Redesigning a Minibinder Against Ribonuclease VapC

The target is the bacterial ribonuclease VapC: MKAYVLDTNVFVAAFRSDIGGSRQVLEAARARRFDLLLSVPLMLEYESVLTRPEHLAASRASKEDVSAVLDELASVGKRVELMIRTRPRLPDPNDWMVLETAINGRADAIVTFNDRDFRPVATRFRCSVVRPGEVIRGLAEETE

The starting design is a 66-residue minibinder: MKYLEWLKENMSEEEFFRVYYKPVKKYLKKKGIKDFPKNYDELYEFLEEERKKGISISYFEKALKE

Here is the predicted structure of the unmutated complex.
Amino acid sequence: MKAYVLDTNVFVAAFRSDIGGSRQVLEAARARRFDLLLSVPLMLEYESVLTRPEHLAASRASKEDVSAVLDELASVGKRVELMIRTRPRLPDPNDWMVLETAINGRADAIVTFNDRDFRPVATRFRCSVVRPGEVIRGLAEETE
Amino acid sequence: MKYLEWLKENMSEEEFFRVYYKPVKKYLKKKGIKDFPKNYDELYEFLEEERKKGISISYFEKALKE
């Protein structure tokens, strides 16, 4: 079973499109086709980003919709305790919880649209960086 | 499992109180309410009641930034 950490931009994209690769990744997580890794700081960041007025407006989502998604993530995700503080240099320091969750949880990959920012650091910890479409294609090949 | 329950199980009472007390206090002050939660149990119950009304707990975090 592959273990993934999802960057916040995957959720932002999933809220904007019913049929995109990001939405399919969330459905695959609900179906437990991969281990979704979560940590406390990561879940707090998901809530913070997804409830921003600009994101709610763009997706036509309510705060209740975000709350329901967070409930579902709590139900299906695997908890990671952040025991190791790596403090890697990232272009966006607010992405630290994504990377720390992946390292501490021994994720196979970080799923993000911002792969260029994550890849130089994540590969030092034997963690791949992939886009949502790559995840979906990989899952489809496993079921063939 | 509800997200608030998940946070409770994955944070110490001290961490939970430290993270949410200031945002909740600020929110209540804006509403003219002076009876603030005094401990973890009261704070948790307040957040759970607001969540039943459909209010996200990150709403209180936003208040802290203002």

The site on the target is mostly helical. Its helices supply nonpolar Val40, Met43, Leu44, Leu70 and Ala74, charged Glu47, Lys63 and Asp71, and polar Ser48, Thr51 and Ser75, while loops add Leu38, Ser39, Arg52 and Arg79.

All structures and binding effects here are computed, not measured. Each candidate is compared with the working design, meaning the best so far. At first that is the starting design, which has no reliable predicted placement on the target.

1. Q: Could you tell me whether Lys2Thr/Ser58Ala/Lys62Arg improves this binder's affinity? A: Yes, predicted affinity improves, and this candidate becomes the working design. The binder now takes a defined pose. Its Thr2, in the opening loop, grazes target Asp71 and Ala74, while its Ala58 and Arg62, in helix 4, make no lasting contact. These sparse contacts do not explain the gain, and no single substitution can be credited.

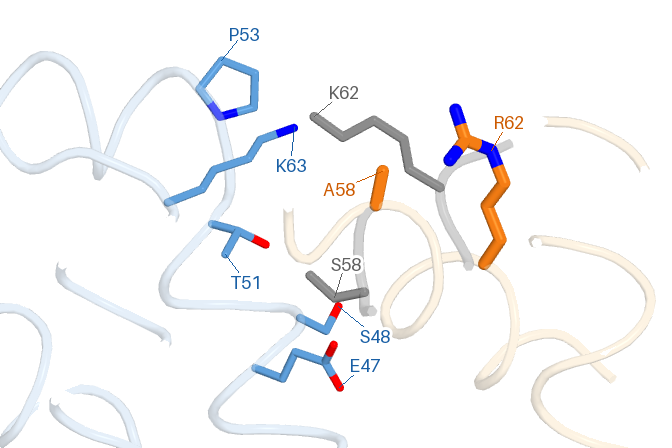
Lys62Arg and Ser58Ala near target Glu47, Ser48, Thr51 and Lys63, with old side chains gray, new ones orange and target residues blue. Dashes in these pictures mark polar contacts in a single prediction; the description keeps to bonds found in a majority of the models.

2. Q: Does Trp6Phe/Met11Leu/Ala58Ser give better affinity than the working design has? A: No, far poorer predicted affinity. In the working design, Trp6 of helix 1 rests against target Val40, Met43, Ala74 and Arg79, and binder Met11 also covers target Val40. The candidate cannot be placed reliably. A smaller ring may leave this patch underfilled, though the other two substitutions could share the blame.

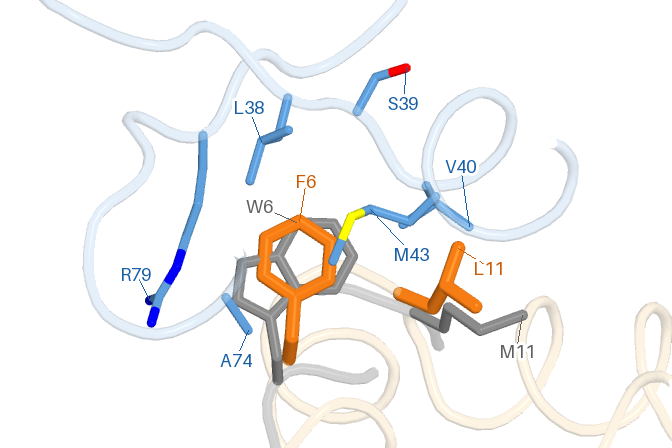
Trp6Phe and Met11Leu with target Val40, Met43, Ala74 and Arg79.

3. Q: Imagine a binder that differs from the working design only by Met1Phe/Asn10Asp. How does its affinity compare? A: It is predicted to be much lower. Binder Met1 originally lies against target Ala74 and makes a backbone hydrogen bond to target Ser75, while binder Asn10 hydrogen-bonds to target Arg79. Aspartate might seem a natural partner for arginine, yet the candidate has no dependable pose, and the cause is unclear.

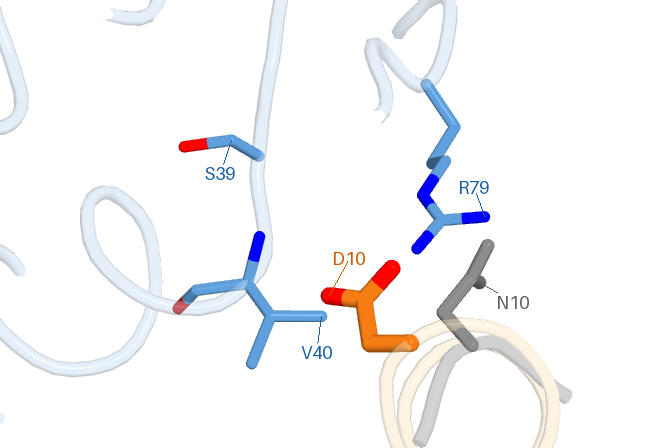
Asn10Asp laid onto the earlier design's pose, beside target Ser39, Val40 and Arg79.

4. Q: So if I introduce Thr2Val/Tyr3Ile/Phe60Met, does binding go down? A: Yes, predicted binding drops steeply. Before the change, Tyr3 in binder helix 1 nestles among target Met43, Glu47 and Leu70, hydrogen-bonding to the Met43 backbone and to Glu47. Binder Phe60 also leans on that glutamate. Afterward no clear pose remains, perhaps because two broad aromatic surfaces disappear together.

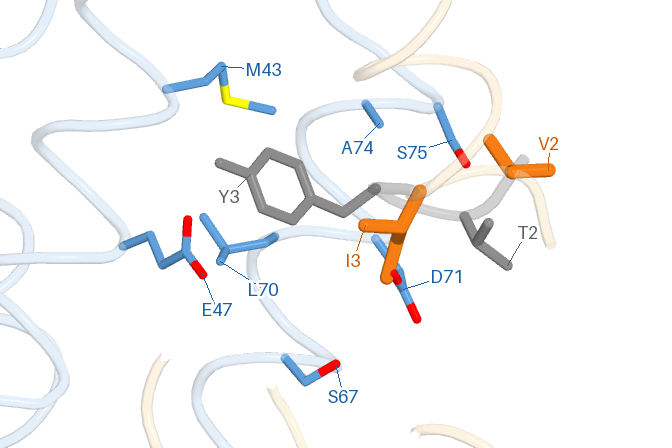
Tyr3Ile and Thr2Val laid onto the earlier design's pose, with target Met43, Glu47, Leu70 and Asp71.

5. Q: The claim is that Tyr3Phe/Ser56Thr/Tyr59Asp makes a better binder. Agree or disagree? A: Agree, it is predicted to bind better, and all three substitutions carry forward. Binder Phe3 gives up the hydroxyl's hydrogen bonds but adds contact with target Leu44, which binder Leu7 and Tyr20 also reach as the pose shifts. Binder Thr56 adds packing against target Glu47, and binder Asp59 forms a salt bridge with target Lys63 where tyrosine had no steady partner. Both nonpolar coverage and charge pairing plausibly help.

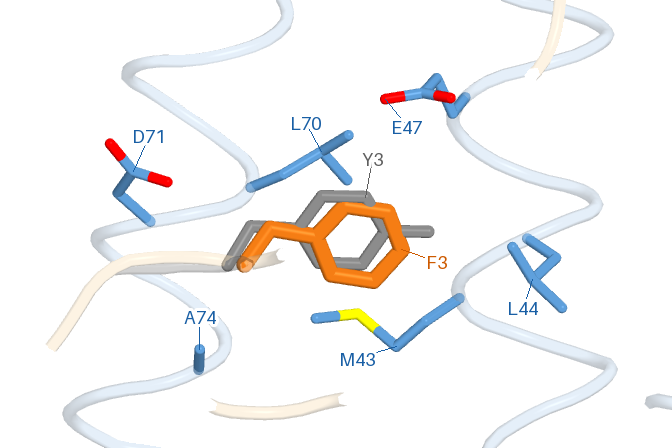
Tyr3Phe among target Met43, Leu44, Glu47 and Leu70.

6. Q: With Arg51Tyr/Ile57Ala, would you call the result a stronger or weaker binder? A: Weaker, by prediction. In binder helix 3, Arg51 has a salt bridge to target Glu47 and a hydrogen bond to target Ser67; tyrosine instead hydrogen-bonds to and rests against the glutamate. In helix 4, shortening Ile57 removes its packing on target Leu44 and its backbone bond to target Glu47. Binder Phe3 and Tyr20 leave that leucine too. Either substitution could be responsible.

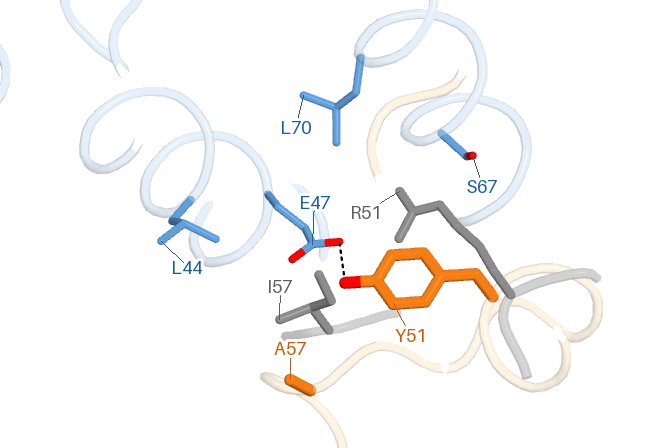
Arg51Tyr and Ile57Ala with target Leu44, Glu47, Ser67 and Leu70.

7. Q: Can you tell me whether Glu9Asp/Gly54Ile improves affinity? A: No, computed affinity drops sharply. Binder Glu9 forms a salt bridge with target Arg79 that the shorter aspartate apparently cannot reach. Ile54, in a binder loop, presses on target Lys63 and Glu64, which glycine only skims. Meanwhile binder Tyr20 and Ile57 lose target Leu44, and binder Arg51 loses its salt bridge, suggesting that the new packing comes at the expense of more useful contacts.

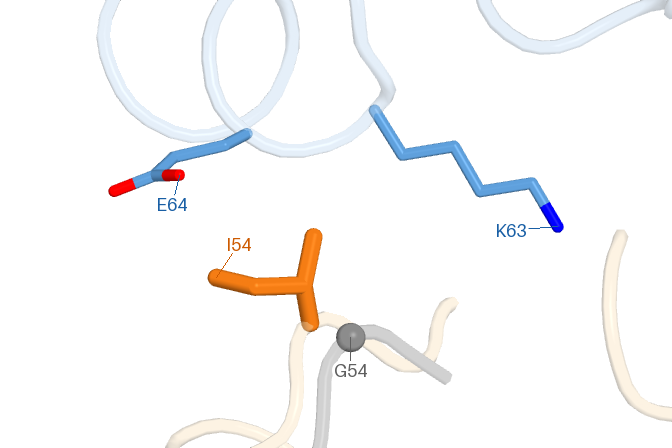
Gly54Ile beside target Lys63 and Glu64.

8. Q: Does Phe3Arg/Glu9Met/Gly54His give better affinity than the working design has? A: No, much poorer modelled affinity. No trustworthy pose emerges. Arginine brings charge to where binder Phe3 meets target Met43, Leu44 and Leu70, probably a poor match despite the acids nearby. Methionine also cannot replace the salt bridge of binder Glu9, and histidine adds bulk to the loop.

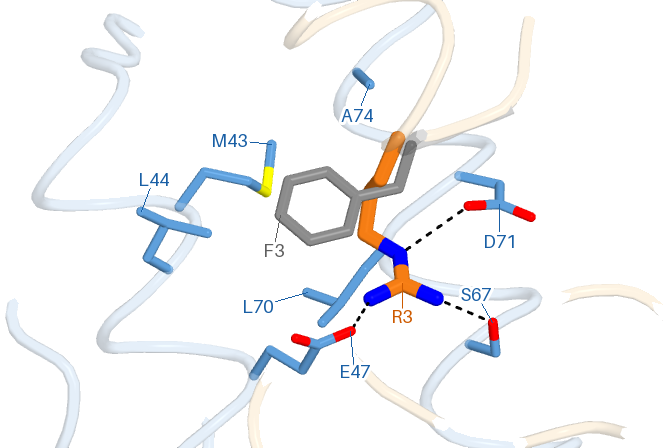
Phe3Arg with target Met43, Leu44, Glu47, Leu70 and Asp71.

9. Q: Imagine the working design altered only by Ile57Ala/Leu64Glu. How does its affinity compare? A: Predicted affinity is lower. Binder position 64 has no stable target contact either way. Binder Ala57 merely brushes target Glu47 and no longer covers target Leu44, while binder Tyr20, Thr56 and Ala58 each lose a contact. The missing isoleucine is the likelier cause.

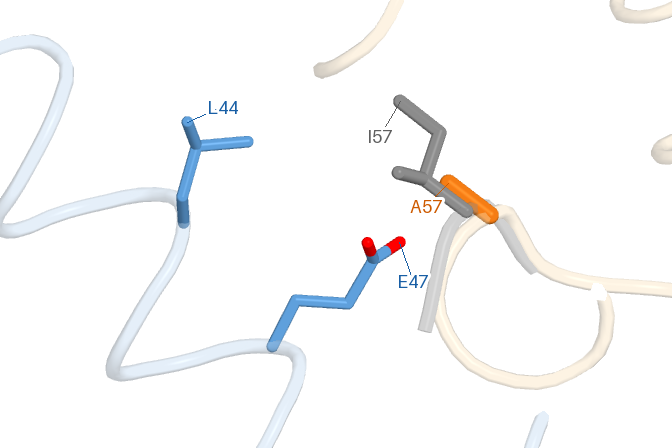
Ile57Ala beside target Leu44 and Glu47.

10. Q: If I introduce Thr56Tyr/Asp59Glu, does binding go down? A: Yes, it is predicted to drop. At binder loop position 56, threonine touches target Glu47 and Lys63, whereas tyrosine touches target Lys63 and Ser67. Binder Glu59 preserves the salt bridge to that lysine. The lost glutamate contact or the longer, more flexible acid may matter, but the contacts do not settle it.

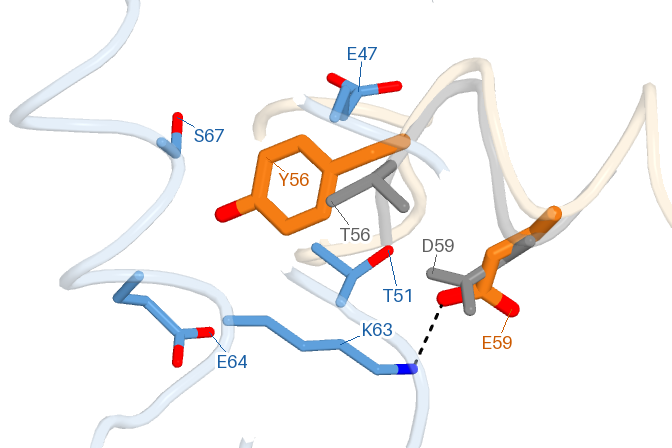
Thr56Tyr and Asp59Glu with target Glu47, Lys63 and Ser67.

11. Q: The claim is that Tyr20Phe/Arg51Tyr beats the working design. Agree or disagree? A: Agree, it is predicted to bind far better, and both substitutions are kept. Phe20, in binder helix 2, stays on target Leu44 without a hydroxyl, which may suit that nonpolar neighbor. Binder Tyr51 replaces the salt bridge to target Glu47 with a hydrogen bond. Binder Thr56 and Ile57 each shed a contact, so the size of the gain is not readily explained. Arg51Tyr also appears in candidate 6, which casts suspicion on Ile57Ala there.

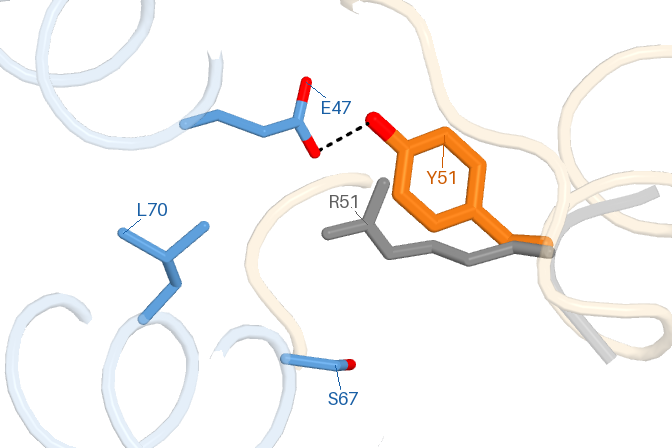
Arg51Tyr with target Glu47, Ser67 and Leu70.

12. Q: Would you call the Lys29Glu/Ile57Ala candidate stronger or weaker? A: Weaker, as modelled. The charge reversal in binder helix 2 involves no steady target contact. Binder Ala57 only skims target Leu44 where isoleucine packs against it, and binder Arg62 loses a hydrogen bond to the backbone of target Ser48. A methyl group seems too small for this spot.

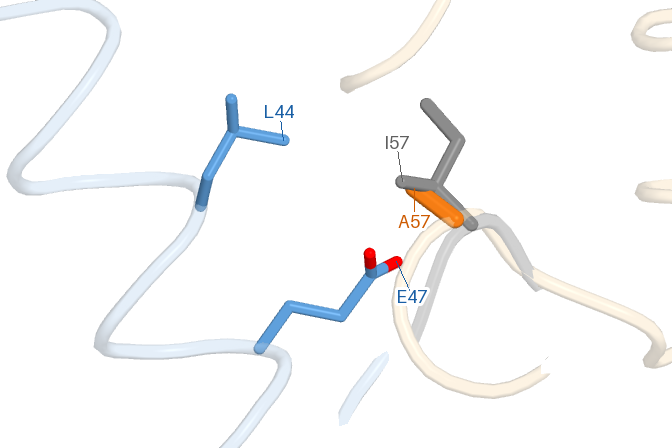
Ile57Ala with target Leu44 and Glu47.

13. Q: Could you say whether Asn10Tyr/Ile57Gln improves affinity? A: No, expected affinity falls a long way. Binder Tyr10 still lies against target Arg79 but lacks asparagine's hydrogen bond. Binder Gln57 touches and hydrogen-bonds to both target Leu44, through its backbone, and target Glu47. However, binder Ala58 loses that glutamate and binder Leu7 loses target Val40. The new polar bonds apparently do not repay these losses.

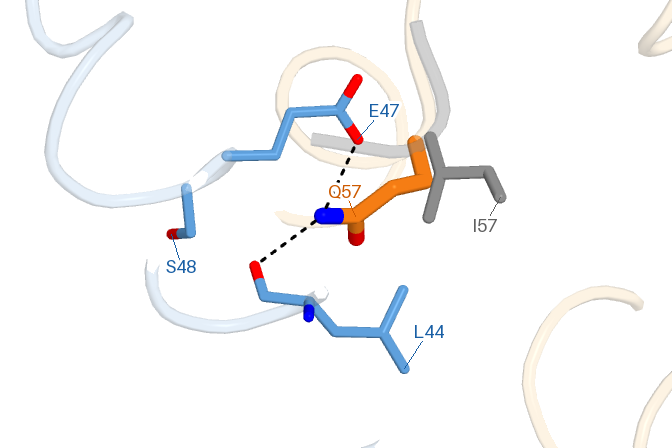
Ile57Gln with target Leu44, Glu47 and Ser48.

14. Q: Does Leu4Ile/Glu45Lys/Ile57Ala give better affinity than the working design has? A: No, poorer predicted affinity. Binder positions 4 and 45 have no persistent target partner before or after. Binder Ala57 gains a backbone hydrogen bond to target Glu47 but gives up target Leu44, and binder Leu7 slips off target Val40. Lost nonpolar packing is again a plausible cause.

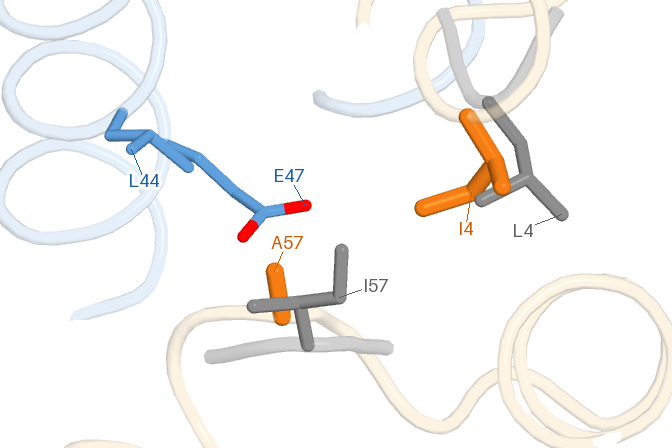
Ile57Ala and Leu4Ile, with target Leu44 and Glu47.

15. Q: Picture a version differing only by Phe3Ala/Tyr51Met/Asp59Ser. How does its affinity compare? A: Computed affinity is far lower. The binder no longer has a credible pose. The substitutions remove the ring lying among target Met43, Leu44 and Leu70, the hydroxyl bonded to target Glu47, and the charge paired with target Lys63. Their separate costs cannot be untangled.

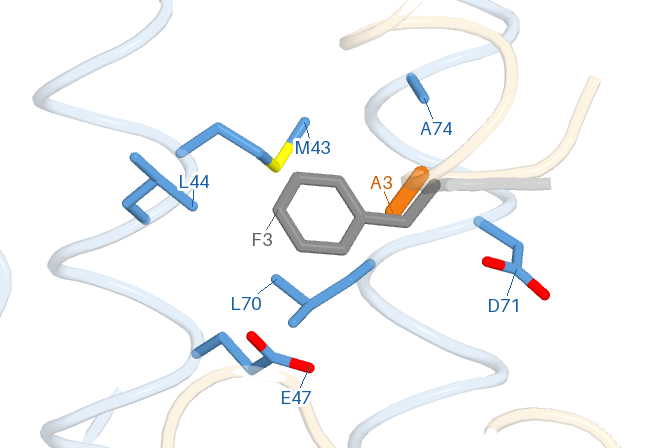
Phe3Ala with target Met43, Leu44, Glu47 and Leu70.

16. Q: So with Phe3Tyr/Gly54Tyr/Arg62Thr, does binding go down? A: Yes, modelled binding drops heavily. Binder Tyr3 regains its bond to the backbone of target Met43 but loses target Leu44, as does binder Ile57. Binder Tyr54 finds no steady partner, and the short binder Thr62 lacks arginine's hydrogen bonds to target Ser48 and Thr51. Uncovering the leucine and losing those bonds may both contribute.

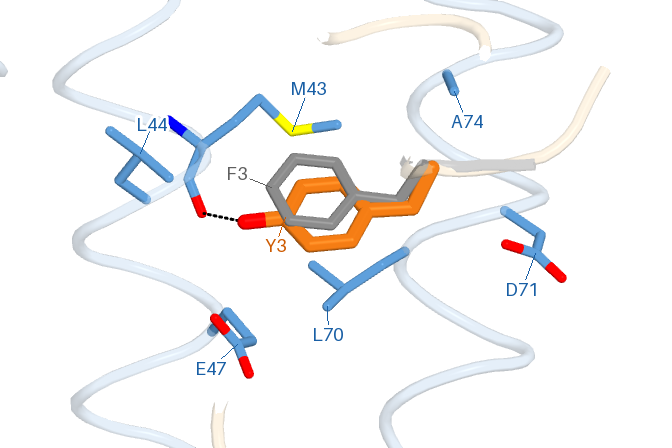
Phe3Tyr among target Met43, Leu44, Glu47 and Leu70.

17. Q: The claim is that Phe3Ile/Asn10Gly/Ile57Ser makes a better binder. Agree or disagree? A: Disagree; it is predicted to bind far worse. Binder Ile3 keeps most of the ring's partners, but target Leu44 loses binder positions 3, 20 and 57 together. Binder Gly10 loses the hydrogen bond to target Arg79. New polar links, including binder Ser57 to target Glu47 and binder Glu9 to target Arg79, seem unable to compensate.

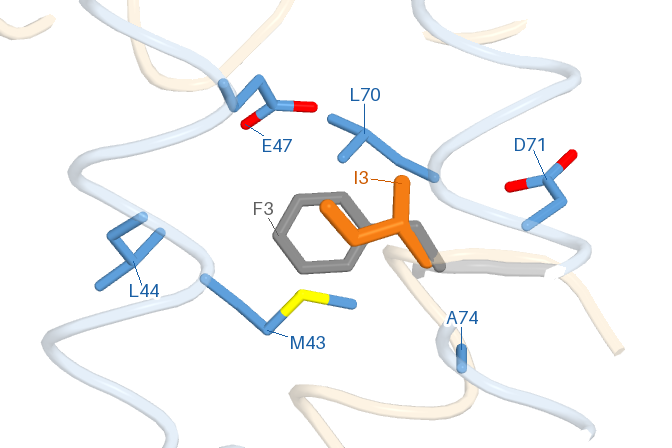
Phe3Ile with target Met43, Leu44, Glu47 and Leu70.

18. Q: If Glu45Lys/Ile57Ala is made, is the result stronger or weaker? A: Weaker, according to the prediction. This is candidate 14 without Leu4Ile, so that substitution is not needed for a loss. Position 45, in binder helix 3, still has no regular target contact, while binder Ala57 hardly reaches target Leu44 and Glu47. Ile57Ala is never tested alone, but every candidate carrying it falls behind.

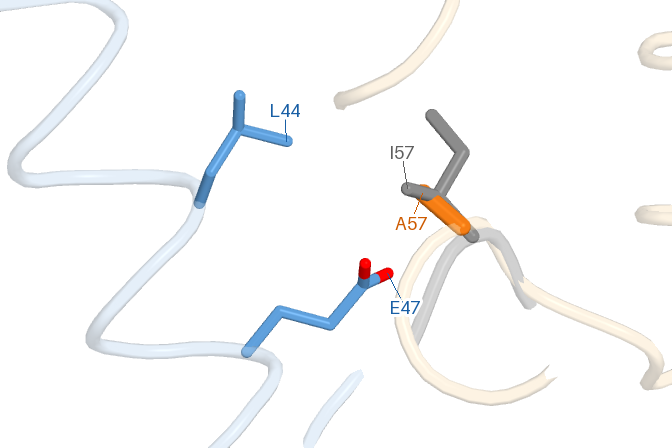
Ile57Ala next to target Leu44 and Glu47.

The best design overall is candidate 11, which combines the substitutions of candidates 1, 5 and 11. It has a confidently modelled interface and is predicted to bind far better than the starting design.

Its sequence is: MTFLEWLKENMSEEEFFRVFYKPVKKYLKKKGIKDFPKNYDELYEFLEEEYKKGITIADFERALKE

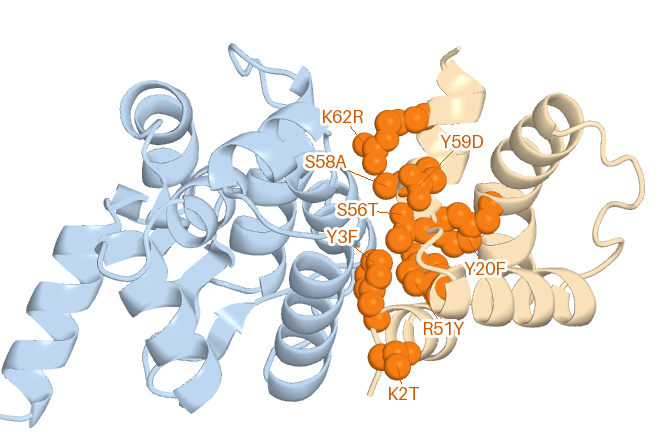
The whole final complex, with the target pale blue, the binder pale orange and the side chains that differ from the start as orange spheres.

What does this target want from a binder? The predictions favor nonpolar coverage of target Val40, Met43, Leu44, Leu70 and Ala74. Binder Phe3 and Trp6 supply broad aromatic surfaces, flanked by Met1 and Met11. Target Leu44 appears especially important, with binder Phe3, Leu7, Phe20 and Ile57 converging on it.

Around this patch, the predictions favor well-placed polar partners. Binder Asn10 hydrogen-bonds to target Arg79, binder Asp59 pairs with target Lys63, and binder Arg62 reaches target Ser48 and Thr51. Target Glu47 takes hydrogen bonds from binder Tyr51 and the backbone of binder Ala58, with the compact binder Thr56 alongside.

Because substitutions come in groups, the cautions are inferences. The predictions disfavor replacing binder Phe3, shrinking Trp6, replacing Asn10, adding bulk at Gly54, and making position 57 small or polar. Above all, they disfavor trading nonpolar packing on target Leu44 for an extra hydrogen bond.